Side-chain replacements in a nanobody against a Devosia carrier domain

The target is a carrier domain-containing protein from an unclassified Devosia, and the sequence used may represent just one domain of it. The site combines helical and loop residues, with an acidic stretch, several leucines and an alanine-rich segment.

Target sequence: MTEAEARRLIVEALHQTARSFNNPVVSARLQAPDGDLELGELELDSLDLVEWSVEIEKRSGAALDTADLAAATRLSDVVKTVMAKAG

The binder is a nanobody, numbered sequentially along its chain rather than by an antibody scheme. Its starting sequence is: QVQLQESGGGLVQAGGSLRLSCAASGGERLVKTMAWFRQAPGKAREFAAGINRRTGSTDYEDSVKGRFTISRDNAKNTMYLQMNSLKPEDTAVYYCAASRFYITVRAGLESLYTYWGKGTQVTVSS

Predicted structure:
Amino acid sequence: MTEAEARRLIVEALHQTARSFNNPVVSARLQAPDGDLELGELELDSLDLVEWSVEIEKRSGAALDTADLAAATRLSDVVKTVMAKAG
Amino acid sequence: QVQLQESGGGLVQAGGSLRLSCAASGGERLVKTMAWFRQAPGKAREFAAGINRRTGSTDYEDSVKGRFTISRDNAKNTMYLQMNSLKPEDTAVYYCAASRFYITVRAGLESLYTYWGKGTQVTVSS
């Protein structure tokens, strides 16, 4: 899978969580095809991390857990992890 | 890059008190959960106290409940650990730790904390 494909699936998975992204800067970064951000800007909680990991696996086949997501600093780090695990 | 700096450690007699501080800088707005871990000589590092910034929820290891109080000053991005009624068994290096996520403080798992201070020594003499 390509980097662009992985990013699209990860962002789609993120939007399936209960978290609403009302911050215009965050929203714009997520909408941009190559946008990146620090994961702390998403303001996710433990439930969001579980939901996100489940949706990522569902869409990509990459088996991530919440520890994998917690270790990531930026959205681009998650993309790299998914590409490594899905391949 | 988020940096955590501990202060307030030192030598104190049993029954005494110390207040530890942990200041976050270099991206402190990304810090969502903070905790204190401690490592006694020859032992694994263990959770002592934590605070979730969203809920204000706190939690404590059983051996420190009622003696330690975690608090924070949001304006200064500083977390505090007030340690009262100190015992020799509290002797340890105390580490400030933080997560970019609002994790449950009871989890206590080191792997969920990605930012770490260098530690501050607390020594409690009898």
């Amino acid at each position: 899978m390509t980097e662009a494909e992985a990013r699209r699936l990860i962002v789609e998975a993120l939007h399936q969580t209960a978290r609403s992204f009302n911050n215009p800067v965050v929203s714009a970064r997520l909408q941009a095809p190559d946008g990146d951000l620090e994961l702390g800007e998403l303001e996710l909680d433990s439930l969001d991390l579980v939901e996100w990991s489940v949706e990522i696996e569902k869409r990509s086949g990459a088996a991530l857990d919440t520890a994998d997501l917690a270790a990531a600093t930026r959205l681009s780090d998650v993309v790299k992890t998914v590409m490594a695990k899905a391949g | 890059q988020v940096q955590l700096q501990e202060s307030g450690g030192g030598l104190v007699q049993a029954g005494g008190s110390l207040r530890l501080s942990c200041a976050a800088s270099g991206g402190e707005r990304l810090v969502k959960t903070m905790a204190w871990f401690r490592q006694a000589p020859g032992k694994a590092r263990e959770f002592a106290a934590g605070i979730n910034r969203r809920t204000g929820s706190t939690d404590y290891e059983d051996s420190v409940k009622g003696r330690f109080t975690i608090s924070r000053d949001n304006a200064k991005n500083t977390m505090y650990l007030q340690m009262n009624s100190l015992k020799p068994e509290d002797t340890a290096v105390y580490y400030c730790a933080a997560s970019r996520f609002y994790i449950t403080v009871r989890a206590g798992l080191e792997s969920l904390y990605t930012y770490w201070g260098k530690g501050t020594q607390v020594t409690v003499s009898s």

All structures and outcomes here are computed, and none has been checked by experiment. Each step makes a replacement in the binder and is compared with the template, the best design so far.

The first step is R100Q, in CDR3. Arg100 lies against the target's Leu39, Gly40 and Thr73, and hydrogen-bonds to Thr73 and the backbone of Ala70 and Ala72. Predicted affinity is far higher, and this variant becomes the template. Gln100 bonds to the target backbone at Leu39, Gly40 and Ala72, while the binder's Thr114 gains a bond to that of Ala70. A shorter, neutral amide probably suits these backbone groups better than a bulky cation.

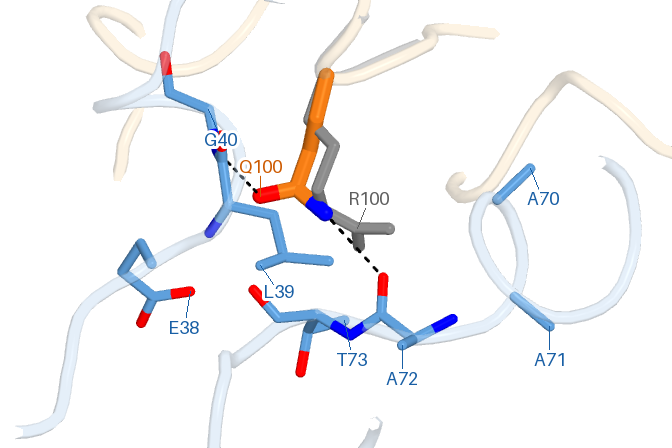
R100Q near target Leu39, Gly40, Ala72 and Thr73, with the old side chain gray, the new one orange and target residues blue. The close-ups each come from a single predicted structure, whose polar contacts are dashed; a bond that most other predictions lack is treated as absent in the text.

Y102R alters a CDR3 tyrosine that rests on the target's Glu43 and Asp45 and pairs backbone to backbone with Leu44 and Ser46. Predicted affinity is lower, so Tyr102 stays. Arginine keeps the pairing and forms a salt bridge with Glu43, but approaches the target's Arg19. Repulsion there, or loss of the ring, may outweigh the bridge.

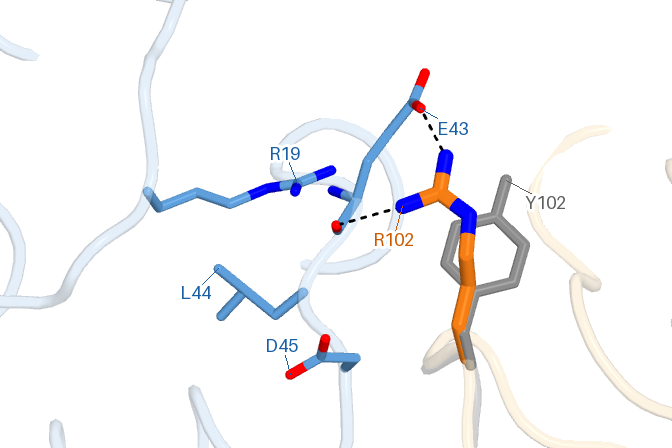
Y102R beside target Arg19, Glu43, Leu44 and Asp45.

G108S concerns a CDR3 glycine with no lasting target contact. The variant has higher predicted affinity and becomes the template. Ser108 also stays clear of the target, but the binder's Thr104 gains a hydrogen bond to target Ser46, and Gln100 shifts a bond from the backbone of Ala72 to that of Thr73. Replacing a flexible glycine may steady the loop.

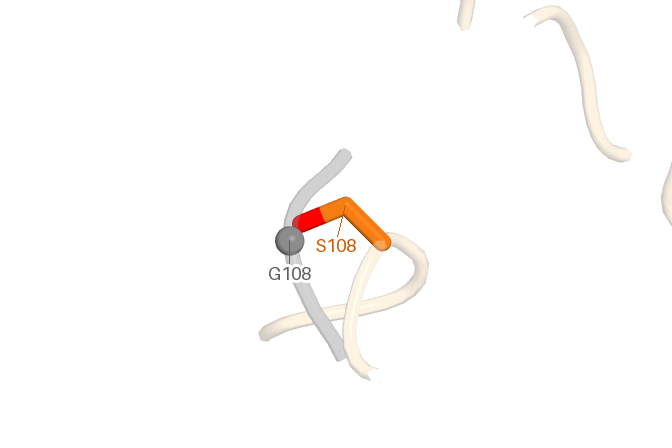
G108S, with no target residue near enough to be drawn.

Y102M returns to the tyrosine lying over the target's Glu43 and Asp45. With methionine, predicted affinity is far lower, and Tyr102 is kept. Met102 touches the same residues and preserves the backbone pairing, so the contacts leave the size of the loss unexplained. Together with the arginine result, it suggests that a flat, rigid ring serves better than a flexible chain.

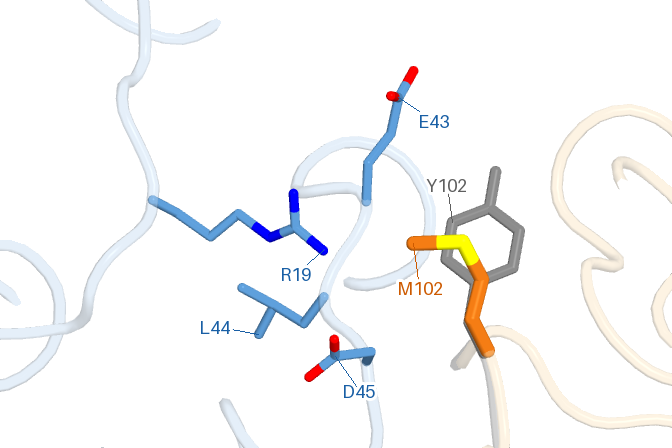
Y102M with target Arg19, Glu43, Leu44 and Asp45.

S111Y enlarges a CDR3 serine that only grazes the target's Ala67, Ala70 and Ala71. Predicted affinity is essentially unchanged, and the template stands. Tyr111 settles against Ala67 and Ala70, but the binder's Leu112 and Thr114 lose their contacts with Ala70. The ring seems to trade one set of contacts for another.

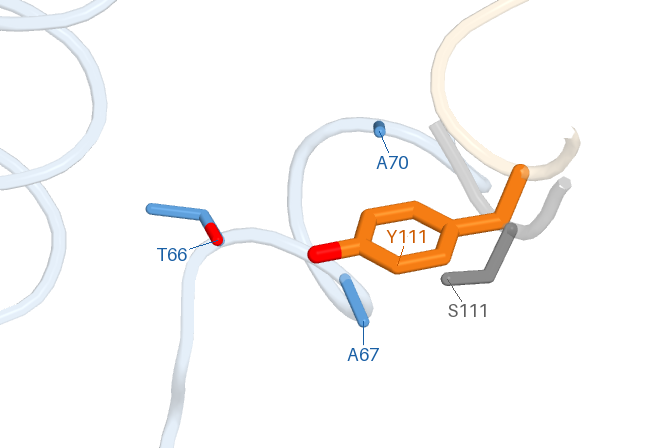
S111Y near target Thr66, Ala67 and Ala70.

In CDR1, R29Y replaces an arginine that, in this template, only brushes the target's Glu41. Predicted affinity stays about level, and Arg29 remains. Tyrosine makes equally slight contact, which suggests that this position contributes little.

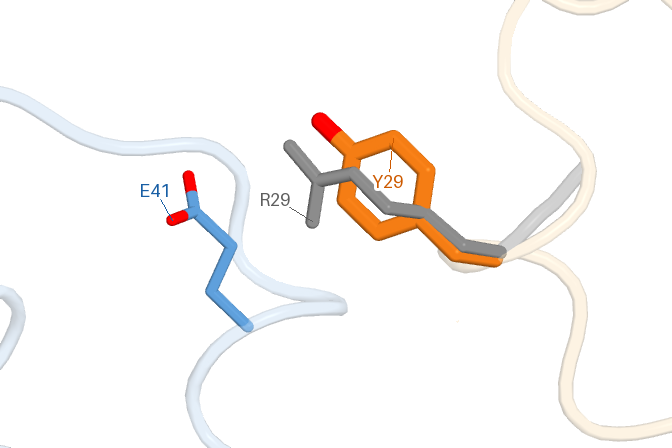
R29Y next to target Glu41.

L112I changes a CDR3 leucine that sits against the target's Ala70. The result is lower predicted affinity, and leucine is retained. Ile112 still touches Ala70, and the binder's Arg29 gains a salt bridge with target Glu41, so the contacts do not explain the decline. Branching nearer the backbone may fit the loop less well.

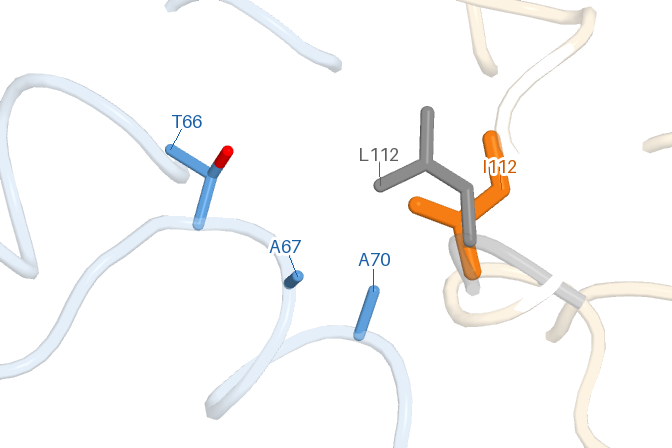
L112I with target Thr66, Ala67 and Ala70.

F101S replaces the CDR3 phenylalanine that nestles among the target's Leu39, Leu44, Leu49, Leu69 and Ala70. Predicted affinity is far lower, and the template is unchanged. The variant cannot be placed on the target with confidence, so its contacts are unknown. A small polar side chain would presumably leave this hydrophobic pocket empty.

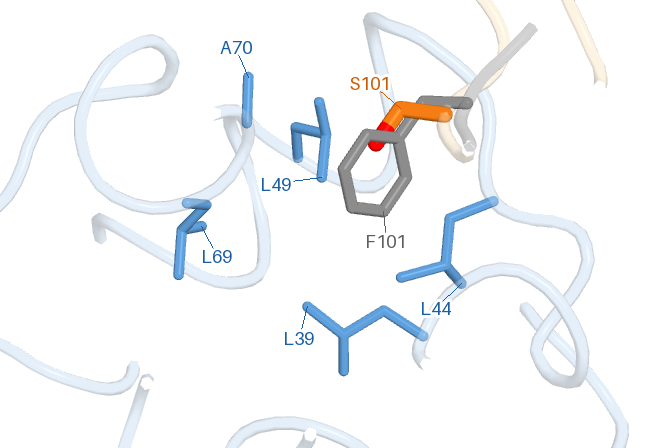
F101S laid onto the template's pose, among target Leu39, Leu44, Leu49, Leu69 and Ala70.

Q100S shortens the glutamine that lies against the target's Leu39 and Gly40 and bonds to their backbone and that of Thr73. This gives lower predicted affinity, and Gln100 stays. Serine scarcely reaches Leu39 and Gly40, and the binder's Thr104 loses a bond to target Ser46. Polarity alone is apparently insufficient without the length to span the gap.

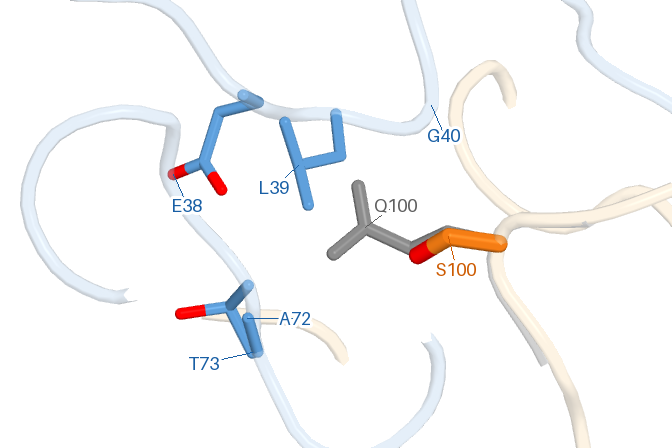
Q100S near target Leu39, Gly40, Ala72 and Thr73.

F101V puts an aliphatic residue in place of the ring held by the target's leucines and Ala70. Predicted affinity is far lower, so phenylalanine remains. Again no reliable binding pose emerges. Valine is hydrophobic, but probably too short to fill the pocket.

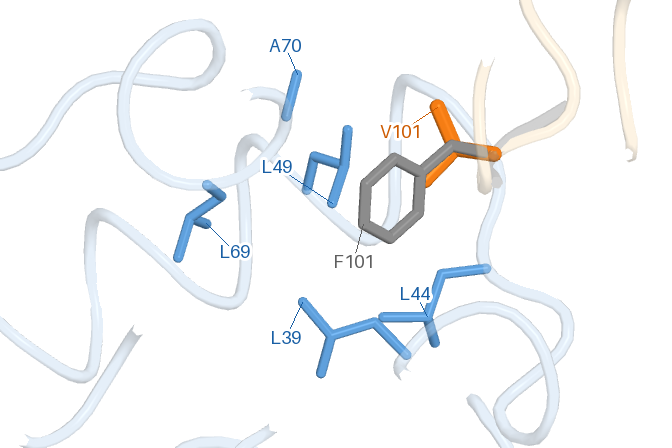
F101V superimposed on the template's pose, with target Leu39, Leu44, Leu49, Leu69 and Ala70.

T114A replaces a CDR3 threonine that hydrogen-bonds to the target backbone at Ala70. Predicted affinity is higher, and the replacement joins R100Q and G108S in the template. Ala114 only skims Ala70, Ala71 and Thr73, while the binder's Leu112 gains contact with target Ala67. The smaller residue may let the loop settle against the helix, more than repaying the lost bond.

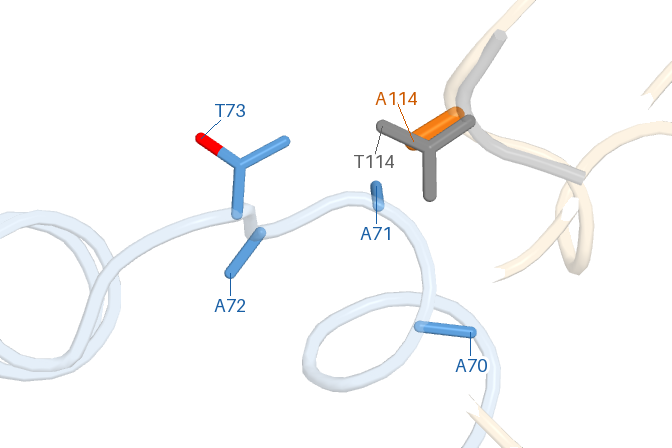
T114A beside target Ala70, Ala71, Ala72 and Thr73.

In CDR2, R54Y replaces an arginine that forms a salt bridge with the target's Asp45 while lying close to its like-charged Arg19. The variant's predicted affinity is far lower, and it is set aside. Tyr54 makes no persistent contact, and the binder's Lys32 and Val105 lose their hold on target Gly40 and Ser46, respectively. The bridge appears to be worth more than any repulsion costs.

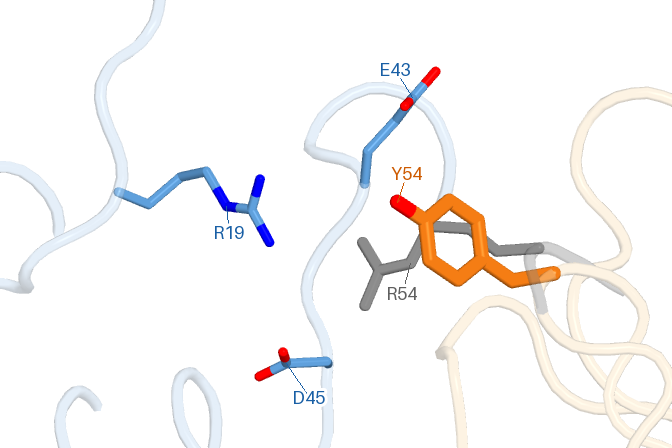
R54Y with target Arg19, Glu43 and Asp45.

F101W brings a larger ring to the position surrounded by the target's Leu39, Leu44, Leu49, Leu69 and Ala70. Here predicted affinity is far lower, and Phe101 is kept. Tryptophan touches the same residues and adds a bond to the Ala70 backbone, but the binder's Val105 and Leu112 lose contact with target Ser46 and Ala67. Its bulk may lift the loop, implying a pocket sized for phenylalanine.

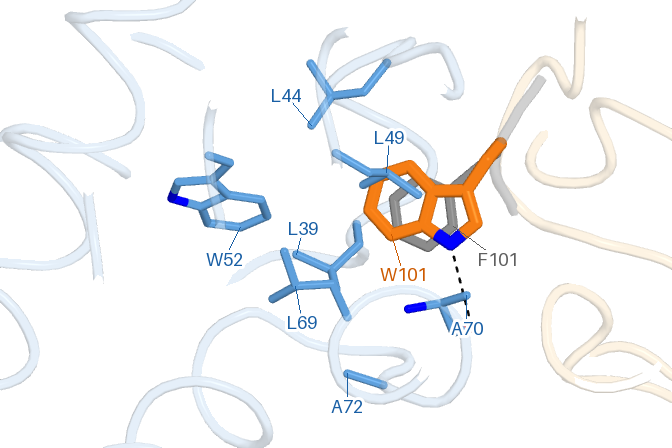
F101W among target Leu39, Leu44, Leu49, Trp52, Leu69 and Ala70.

I103V trims a CDR3 isoleucine in light contact with the target's Ser46 and Leu49. Lower predicted affinity follows, so Ile103 stays. Valine grazes only Ser46, and the binder's Leu112 loses target Ala67. The extra carbon may support packing at the pocket's edge.

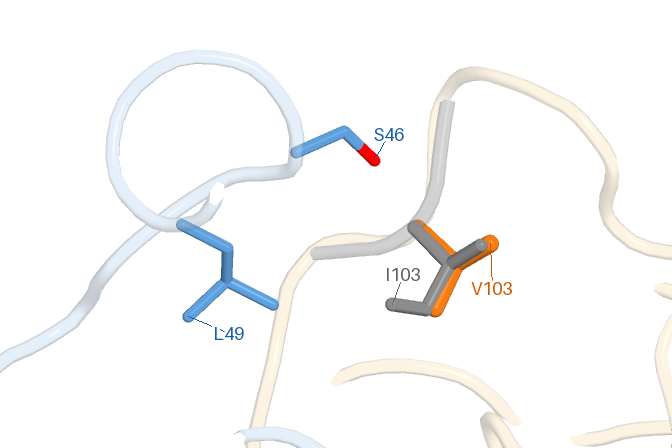
I103V near target Ser46 and Leu49.

Q100R restores the original residue where glutamine now bonds to the target backbone at Leu39 and Gly40. Predicted affinity is far lower, and glutamine is retained. Arginine recovers its earlier contacts, but the binder's Val105, Leu112 and Tyr115 lose theirs with target Ser46, Ala67 and Thr73, respectively. This agrees with the first step and suggests that arginine crowds the loop.

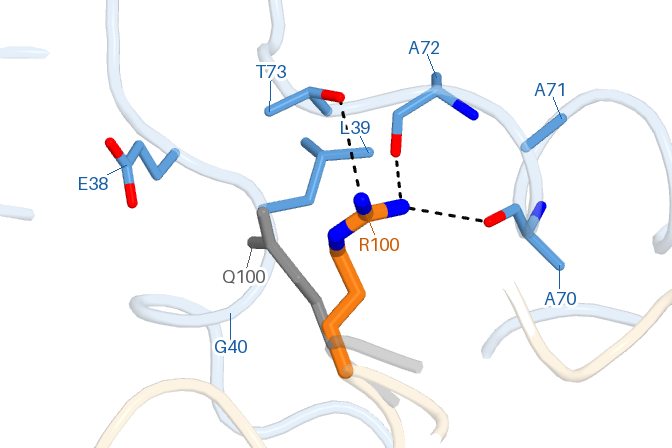
Q100R with target Leu39, Gly40, Ala70, Ala72 and Thr73.

L30R replaces a CDR1 leucine lying across the target's Glu38, Gly40 and Glu41. The replacement gives far lower predicted affinity and is not carried forward. Arg30 forms a salt bridge with Glu38 but leaves Gly40 and Glu41, and the binder's Val105, Leu112 and Tyr115 again lose contacts. Close packing seems to count for more here than complementary charge.

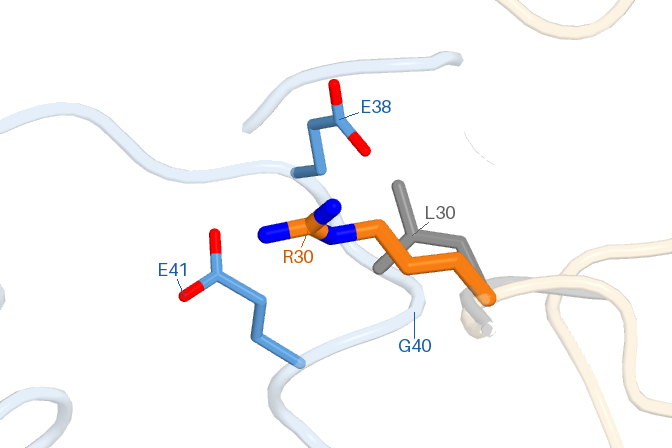
L30R beside target Glu38, Gly40 and Glu41.

The best design overall carries R100Q, G108S and T114A. Its interface is modelled with confidence, and its predicted affinity is far higher than that of the starting nanobody.

Final sequence: QVQLQESGGGLVQAGGSLRLSCAASGGERLVKTMAWFRQAPGKAREFAAGINRRTGSTDYEDSVKGRFTISRDNAKNTMYLQMNSLKPEDTAVYYCAASQFYITVRASLESLYAYWGKGTQVTVSS

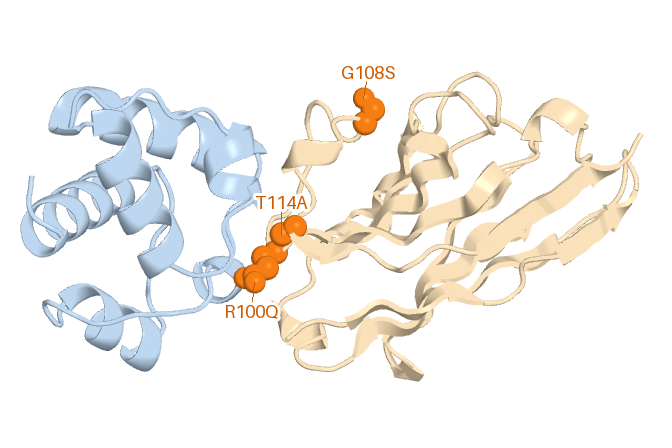
The final complex, with the target pale blue, the binder pale orange and side chains that differ from the start as orange spheres.

For this target, the predictions favor an interface built around the binder's CDR3. Phe101 fills the target's leucine-lined pocket, where neither the smaller residues tried nor tryptophan can substitute. Beside it, position 100 favors glutamine, a neutral side chain long enough to bond to the target backbone at Leu39 and Gly40, and position 102 favors a tyrosine ring over Glu43 and Asp45. Outside CDR3, the binder's Arg54 supplies a positive charge for target Asp45, and its Leu30 gives nonpolar cover to Glu38, Gly40 and Glu41.

Around this core, the predictions prefer Ile103, Ser108, Leu112 and a small Ala114 in the binder, while tyrosine at 29 or 111 makes little difference. They argue against adding positive charge simply because the site is acidic, since arginine at 30, 100 or 102 gives lower predicted affinity. A new salt bridge or hydrogen bond is best avoided when it costs the close fit of the surrounding loop.